Target, a DUF3139 domain-containing protein from Planococcus: MKKRLLWAAMILIIGIGIYNLNDRASFKKVHTLPYDVQKNVDADLRLQQIYRKDYSYIVFHSPGMVEHGMQVEGSTVKMLLNVSEEKAEHEIQQYSYKLKTSEEHDTIAVFLDGQLIPFDNVVVGN

Starting minibinder, 65 residues: SETYIFILKGPGEPVTVTFLDPNLKKWTLRLEGKLDVEIEQDGDDLILRIIIPKGHTLEIEVKKR

A model of the two together, with the target as the first chain:
Amino acid sequence: MKKRLLWAAMILIIGIGIYNLNDRASFKKVHTLPYDVQKNVDADLRLQQIYRKDYSYIVFHSPGMVEHGMQVEGSTVKMLLNVSEEKAEHEIQQYSYKLKTSEEHDTIAVFLDGQLIPFDNVVVGN
Amino acid sequence: SETYIFILKGPGEPVTVTFLDPNLKKWTLRLEGKLDVEIEQDGDDLILRIIIPKGHTLEIEVKKR
Repeated sequence: MKKRLLWAAMILIIGIGIYNLNDRASFKKVHTLPYDVQKNVDADLRLQQIYRKDYSYIVFHSPGMVEHGMQVEGSTVKMLLNVSEEKAEHEIQQYSYKLKTSEEHDTIAVFLDGQLIPFDNVVVGN
Repeated sequence: SETYIFILKGPGEPVTVTFLDPNLKKWTLRLEGKLDVEIEQDGDDLILRIIIPKGHTLEIEVKKR
């Protein structure tokens, strides 16, 4: 009896997880920004959000390799950025992401190596 | 109607919000909470300089008149 309840709970948790993935927020790396987005990128800024009607683009500039992730907690979409290694020659590189949020998850927070950081700039248009 | 609503969670550091809309003068801007905001127009752009207190969120609502 106890094992059947645990098994049923695990299936429910998996089902909730699958549902959230299919209809919820996403945070995915992109290789190339559309021109009308790229023209608003300022290479001197560490973190920008460029808001468009259907998507937000997140632009992060880093001298190191960047690993990205996403976590949803309550109404907050936590964008997780981890810089694993800085290059000796200190070339700043642009890392770009497409962000989709939902009505339930409308608050955005960015964590760099576990620390909450601000957006330097948010661009809004149209 | 056209409305821009976004919510940012702040670490207590400054953020600049730039609106790229040449008709923004025809829009009503509403900010949630008591925040110090500097507003500047740079050509067709409206720039807000805002500090979101640590642990707080800022909701910005811009409505077309």

The site centers on the target's hydrophobic C-terminal stretch, Leu116 to Gly125. The binder's second strand pairs with it through backbone hydrogen bonds from Thr16, Thr18 and Leu20. The preceding loop covers target Leu116 to Pro118, and the first strand runs past target Asp106 to Ala109. All structures and outcomes here are computed predictions, with no experimental check. Each variant is compared with the parent sequence, meaning the best design so far, and substitutions are always in the binder.

Phenylalanine in place of Ile7, with methionine in place of Lys9, is predicted to be neutral. Phe7 keeps the contacts with target Asp106 and Thr107. Met9 gives up a backbone hydrogen bond to target Ile108 but reaches Thr107 and Leu116, so losses and gains may cancel.

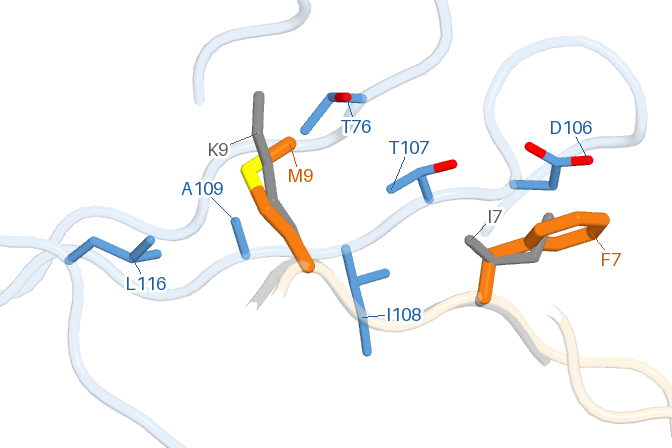
Positions 7 and 9 near target Asp106 to Ala109 and Leu116, with the old Ile and Lys gray, the new Phe and Met orange, and target residues blue. Dashes in these pictures mark polar contacts in a single prediction; the text goes by what most predictions agree on, which may be fewer bonds.

Arginine in place of Val15, with tryptophan in place of Val17, is expected to hurt. The valines rest on target Phe119 and Val122, whereas the variant has no reliable docked position. Charge or bulk may suit this hydrophobic surface poorly, but the two effects cannot be separated.

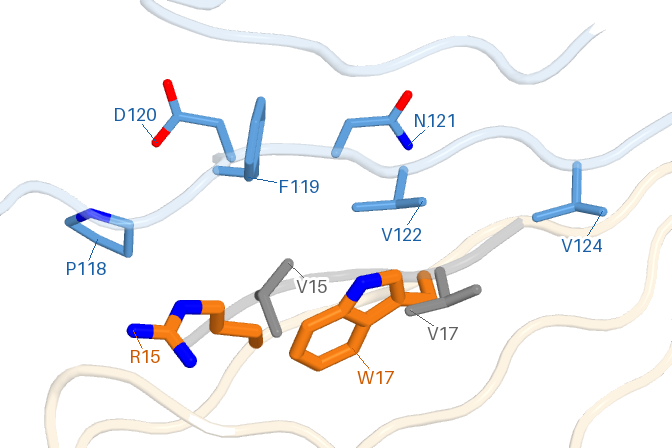
Arginine and tryptophan in place of Val15 and Val17, near target Phe119 and Val122.

Valine in place of Leu20 is predicted to be deleterious. Leucine touches target Val123 while its backbone pairs with Val124, and with valine the binding mode becomes uncertain. The shorter side chain may not reach far enough.

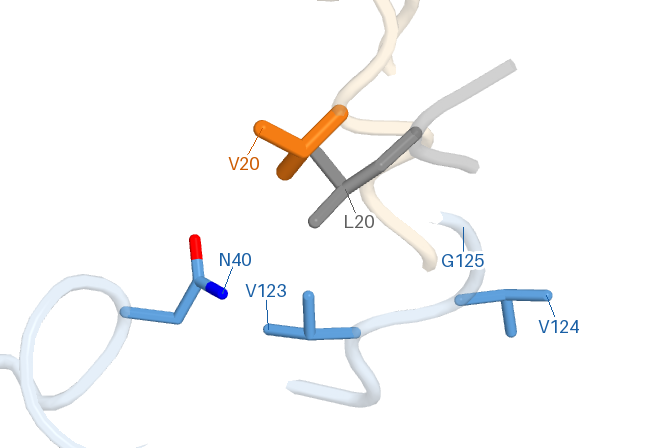
Valine in place of Leu20, near target Asn40 and Val123 to Gly125.

Phenylalanine in place of Leu20 is expected to reduce affinity. Again no dependable complex emerges, which suggests that the surface around target Val123 needs leucine's shape as well as its hydrophobicity.

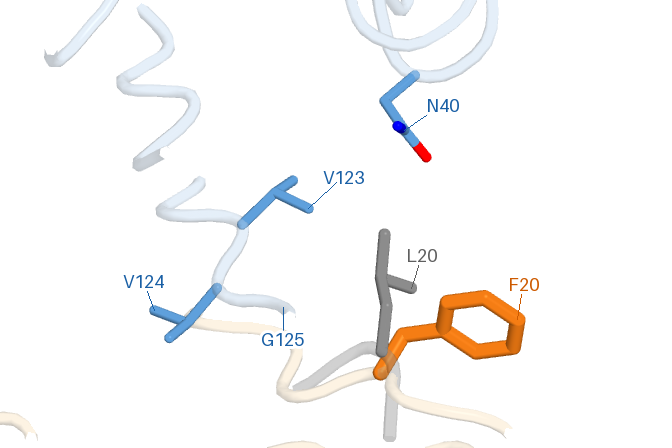
Phenylalanine in place of Leu20, overlaid on the parent pose near target Val123 to Gly125.

Aspartate in place of Ile51, with glutamine in place of Arg65, is predicted to be damaging. Neither original residue steadily touches the target, yet the variant cannot be placed with confidence. A charge at a hydrophobic position in the fifth strand could upset the binder's own fold.

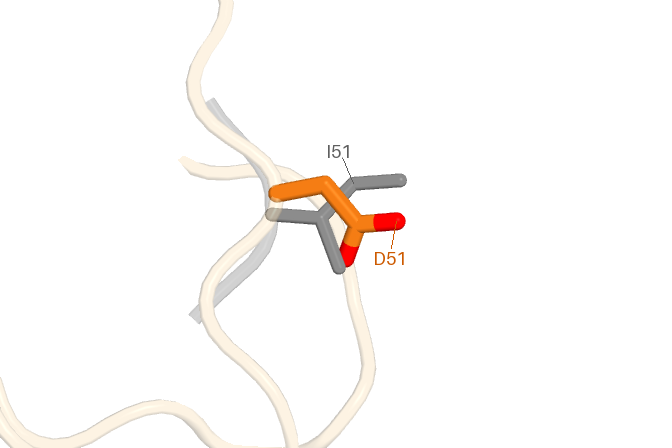
Aspartate in place of Ile51, overlaid on the parent pose, with no target residue nearby.

Tryptophan in place of Glu13 is predicted to destabilize the complex. The glutamate lies against target Pro118, while the variant lacks a well-defined pose. Perhaps this loop position cannot accommodate so large a ring.

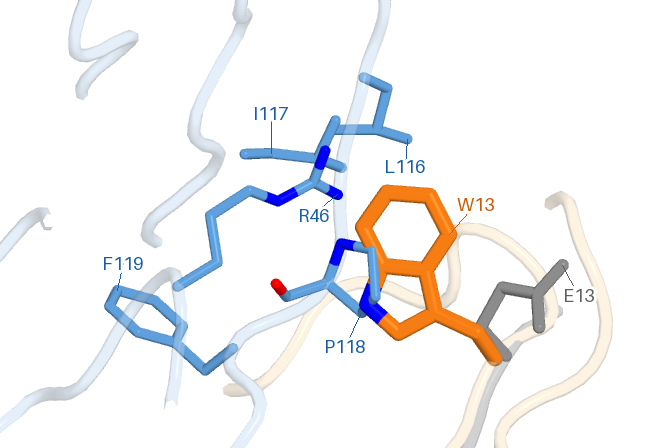
Tryptophan in place of Glu13, overlaid on the parent pose near target Arg46 and Pro118.

Glycine in place of Lys9 is predicted to be tolerated, without improving on the parent sequence. Contacts with target Ile108 and Ala109 give way to a graze of Leu116. The binder shifts and brings its Ile5 onto target Tyr51 and Val124, which may compensate.

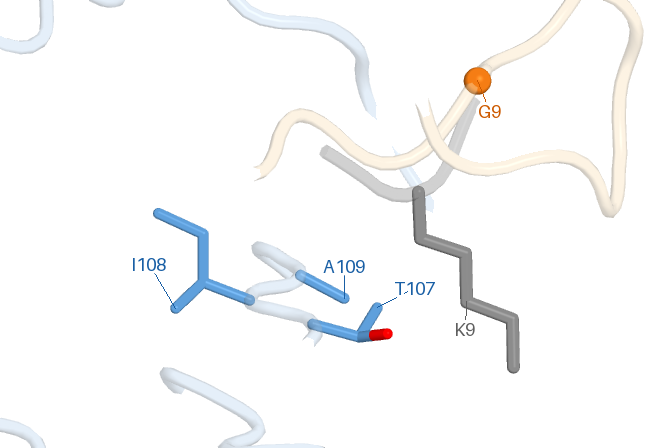
Glycine in place of Lys9, beside target Thr107 to Ala109.

Phenylalanine in place of Pro11 is expected to enhance affinity, and it is carried forward. Both residues sit on target Leu116, Ile117 and Pro118, but the aromatic ring probably covers this hydrophobic patch more fully. The pose also adjusts: binder Ile7 gains a backbone hydrogen bond with target Asp106, while binder Glu13 and Val17 lose their packing.

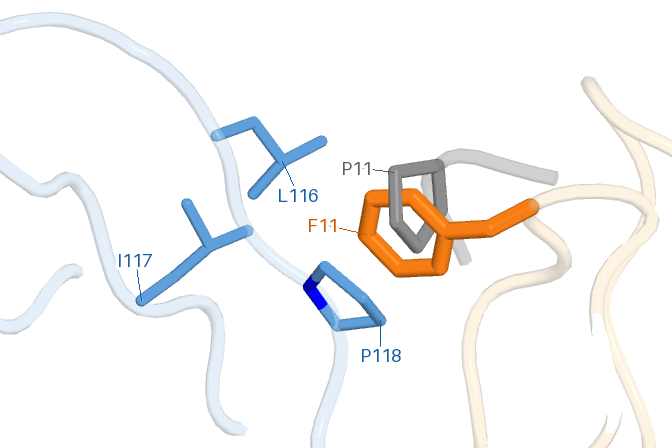
Phenylalanine in place of Pro11, beside target Leu116, Ile117 and Pro118.

Alanine in place of Ile7 is predicted to be neutral and is not kept. The backbone bond to target Asp106 survives, and packing moves to neighboring Thr107. A large side chain seems unnecessary here.

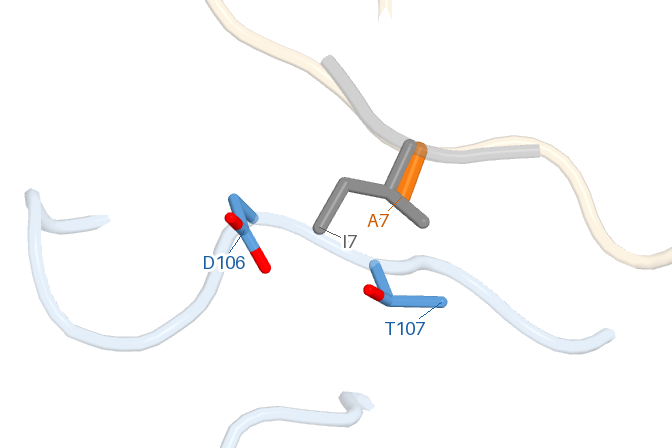
Alanine in place of Ile7, beside target Asp106 and Thr107.

Alanine in place of Leu35 is predicted to be beneficial and joins the parent sequence. This loop position makes no steady contact with the target before or after, so the interface does not explain the gain.

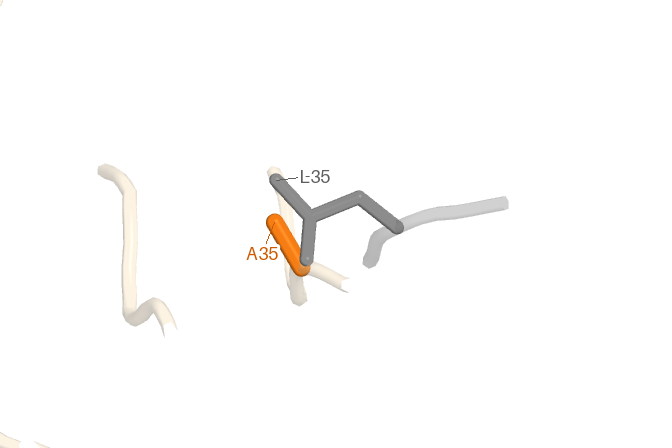
Alanine in place of Leu35, with no target residue nearby.

Leucine in place of Phe6 is expected to hurt. The ring spans target Tyr51, Val122 and Val124, whereas leucine reaches only Val124. The binder shifts, losing hydrogen bonds from Ile7 to target Asp106 and from Thr16 to target Asn121, so the ring may help seat both strands.

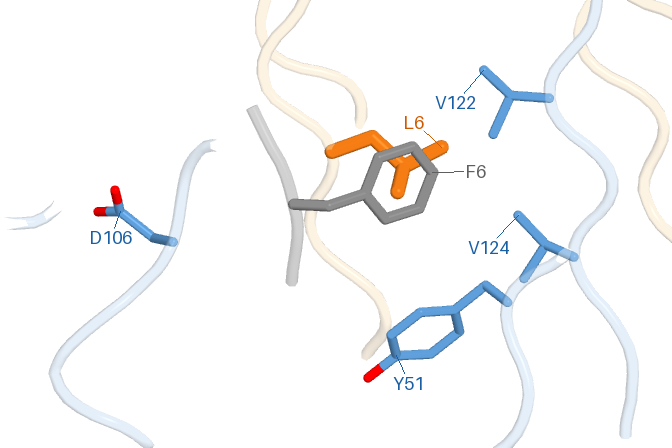
Leucine in place of Phe6, among target Tyr51, Asp106, Val122 and Val124.

Valine in place of Ile7, with serine in place of Thr16, is predicted to be advantageous, and both are kept. Val7 meets target Asp106 just as isoleucine does. Ser16 retains the backbone pairing with target Asp120 and Val122 and the bonds to Asn121, dropping only a side-chain bond to the Asp120 backbone. These contacts reveal neither the cause of the gain nor which substitution supplies it.

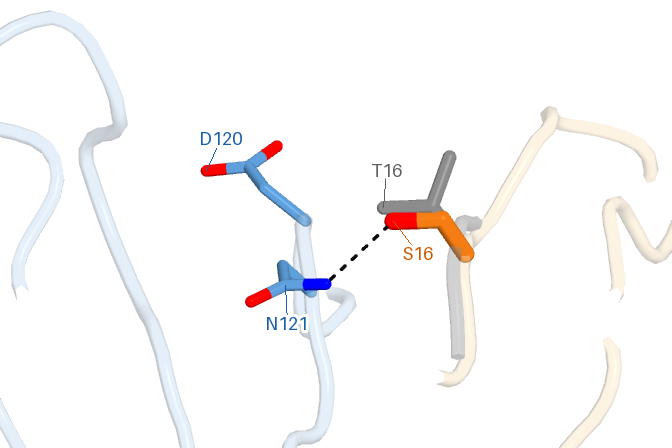
Serine in place of Thr16, beside target Asp120 and Asn121.

Leucine in place of Phe6, with threonine in place of Ser16, is predicted to be strongly deleterious. Position 6 loses target Val124, position 16 loses its side-chain bond to target Asn121, and binder Val7 no longer pairs with target Asp106. Similar hydrogen bonds disappear with Leu6 alone, so threonine's share of the damage is unclear.

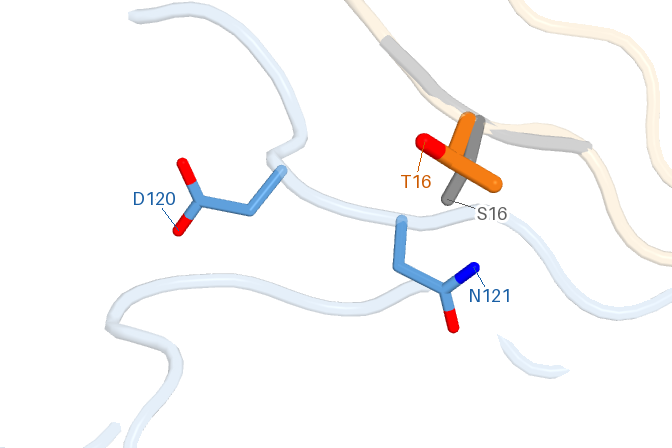
Threonine in place of Ser16, beside target Asp120 and Asn121.

Arginine in place of Lys9, with tyrosine in place of Asp21, is expected to reduce affinity. Arg9 keeps target Thr107 but loses Ala109, and position 21 only brushes target Asn126 either way. Binder Trp27 also comes away from that asparagine. The lost packing may matter, but either substitution could be responsible.

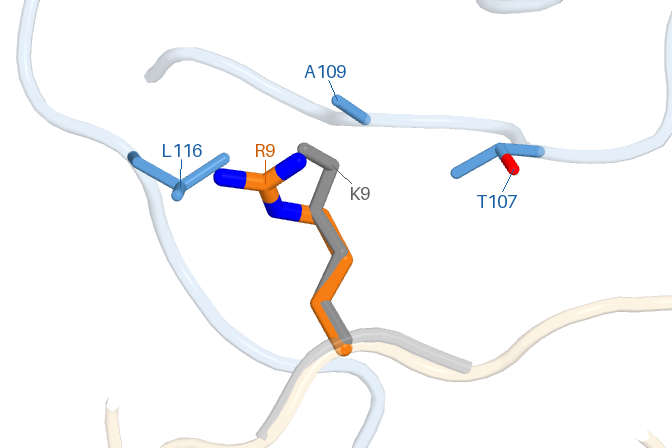
Arginine in place of Lys9, near target Thr107, Ala109 and Leu116.

Lysine in place of Val7, with leucine in place of Ser16, is predicted to destabilize the complex severely. Lys7 adds a salt bridge to target Asp106, but Leu16 loses both the side-chain bond to target Asn121 and the backbone pairing with Asp120. Since position 7 accepts several other residues, the likelier cause is a bulky hydrophobic group at the polar spot facing position 16.

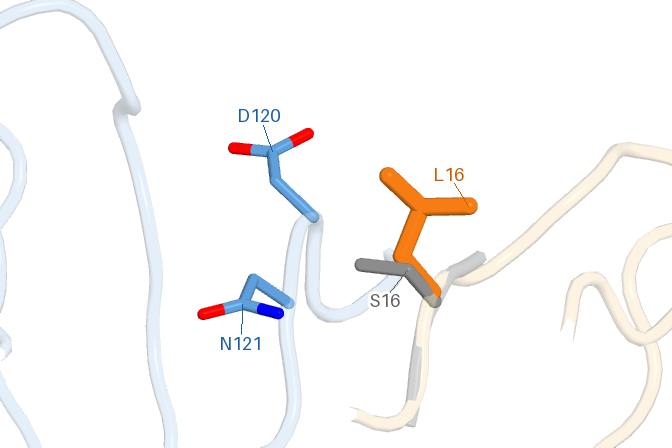
Leucine in place of Ser16, beside target Asp120 and Asn121.

Isoleucine in place of Val7, with valine in place of Pro22, is expected to help, and this variant becomes the parent sequence. The pose shifts so that Ile7 leaves target Asp106 and only grazes target Ile11, while position 22 has no steady target contact in either form. The contacts leave the gain unexplained, though they suggest the bond to target Asp106 is dispensable.

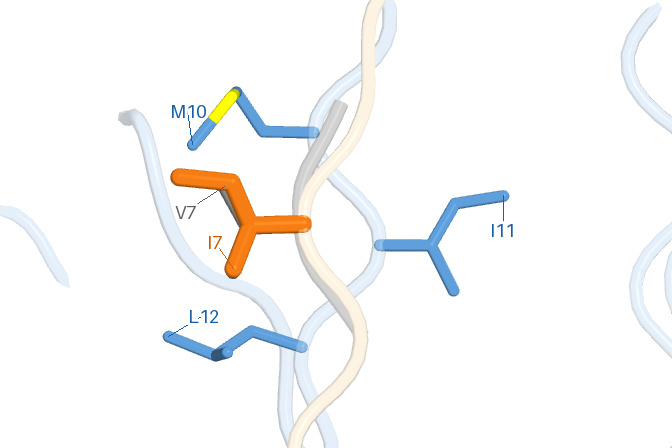
Isoleucine in place of Val7 near target Met10, Ile11 and Leu12, with the old binder overlaid on the new pose.

Valine in place of Ser1 is predicted to stabilize the complex and is retained. Neither residue holds a contact with the target, and binder Thr18 loses a hydrogen bond to target Asn121, so the interface offers no evident reason.

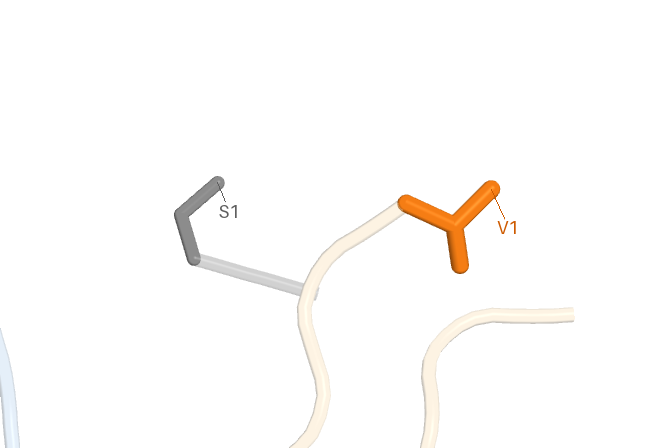
Valine in place of Ser1, with the old binder overlaid on the new pose and no target residue nearby.

Proline in place of Leu20 is predicted to be highly damaging. Leucine here nestles against target Arg52, Val123 and Gly125 and pairs with the backbone of Val124. Proline touches target Val123 and Asn126 in a shifted pose and loses that pairing, plausibly because it has no amide hydrogen and fits poorly in a strand.

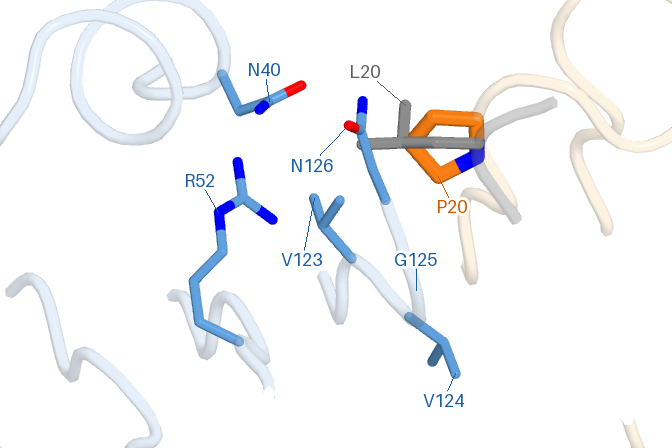
Proline in place of Leu20, near target Arg52 and Val123 to Asn126.

The best design overall carries Val1, Phe11, Ser16, Val22 and Ala35. It is predicted to be far better than the start, with a confidently modelled interface: VETYIFILKGFGEPVSVTFLDVNLKKWTLRLEGKADVEIEQDGDDLILRIIIPKGHTLEIEVKKR

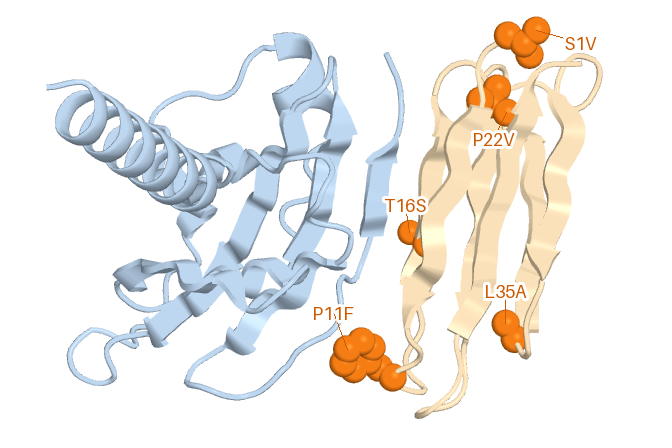
The final complex, with the target pale blue, the binder pale orange and side chains that differ from the start as orange spheres.

For this target, the predictions favor a binder strand whose positions 16, 18 and 20 pair with the backbone of target Asp120, Val122 and Val124. Hydrophobic side chains flank that pairing, with Val17 on target Val122, and Tyr4 and Phe19 on target Val124. Position 20 does best with leucine, position 11 with phenylalanine over target Leu116 to Pro118, and position 16 apparently with a small hydroxyl side chain that reaches target Asn121. Phenylalanine is preferred to leucine at position 6, although it is not among the final steady contacts. Positions 7 and 9 are more forgiving.

The predictions disfavor valine, phenylalanine or proline at position 20 and tryptophan at 13. Less certainly, because they appear only in double substitutions, they also argue against arginine at 15, leucine at 16, tryptophan at 17 and aspartate at 51.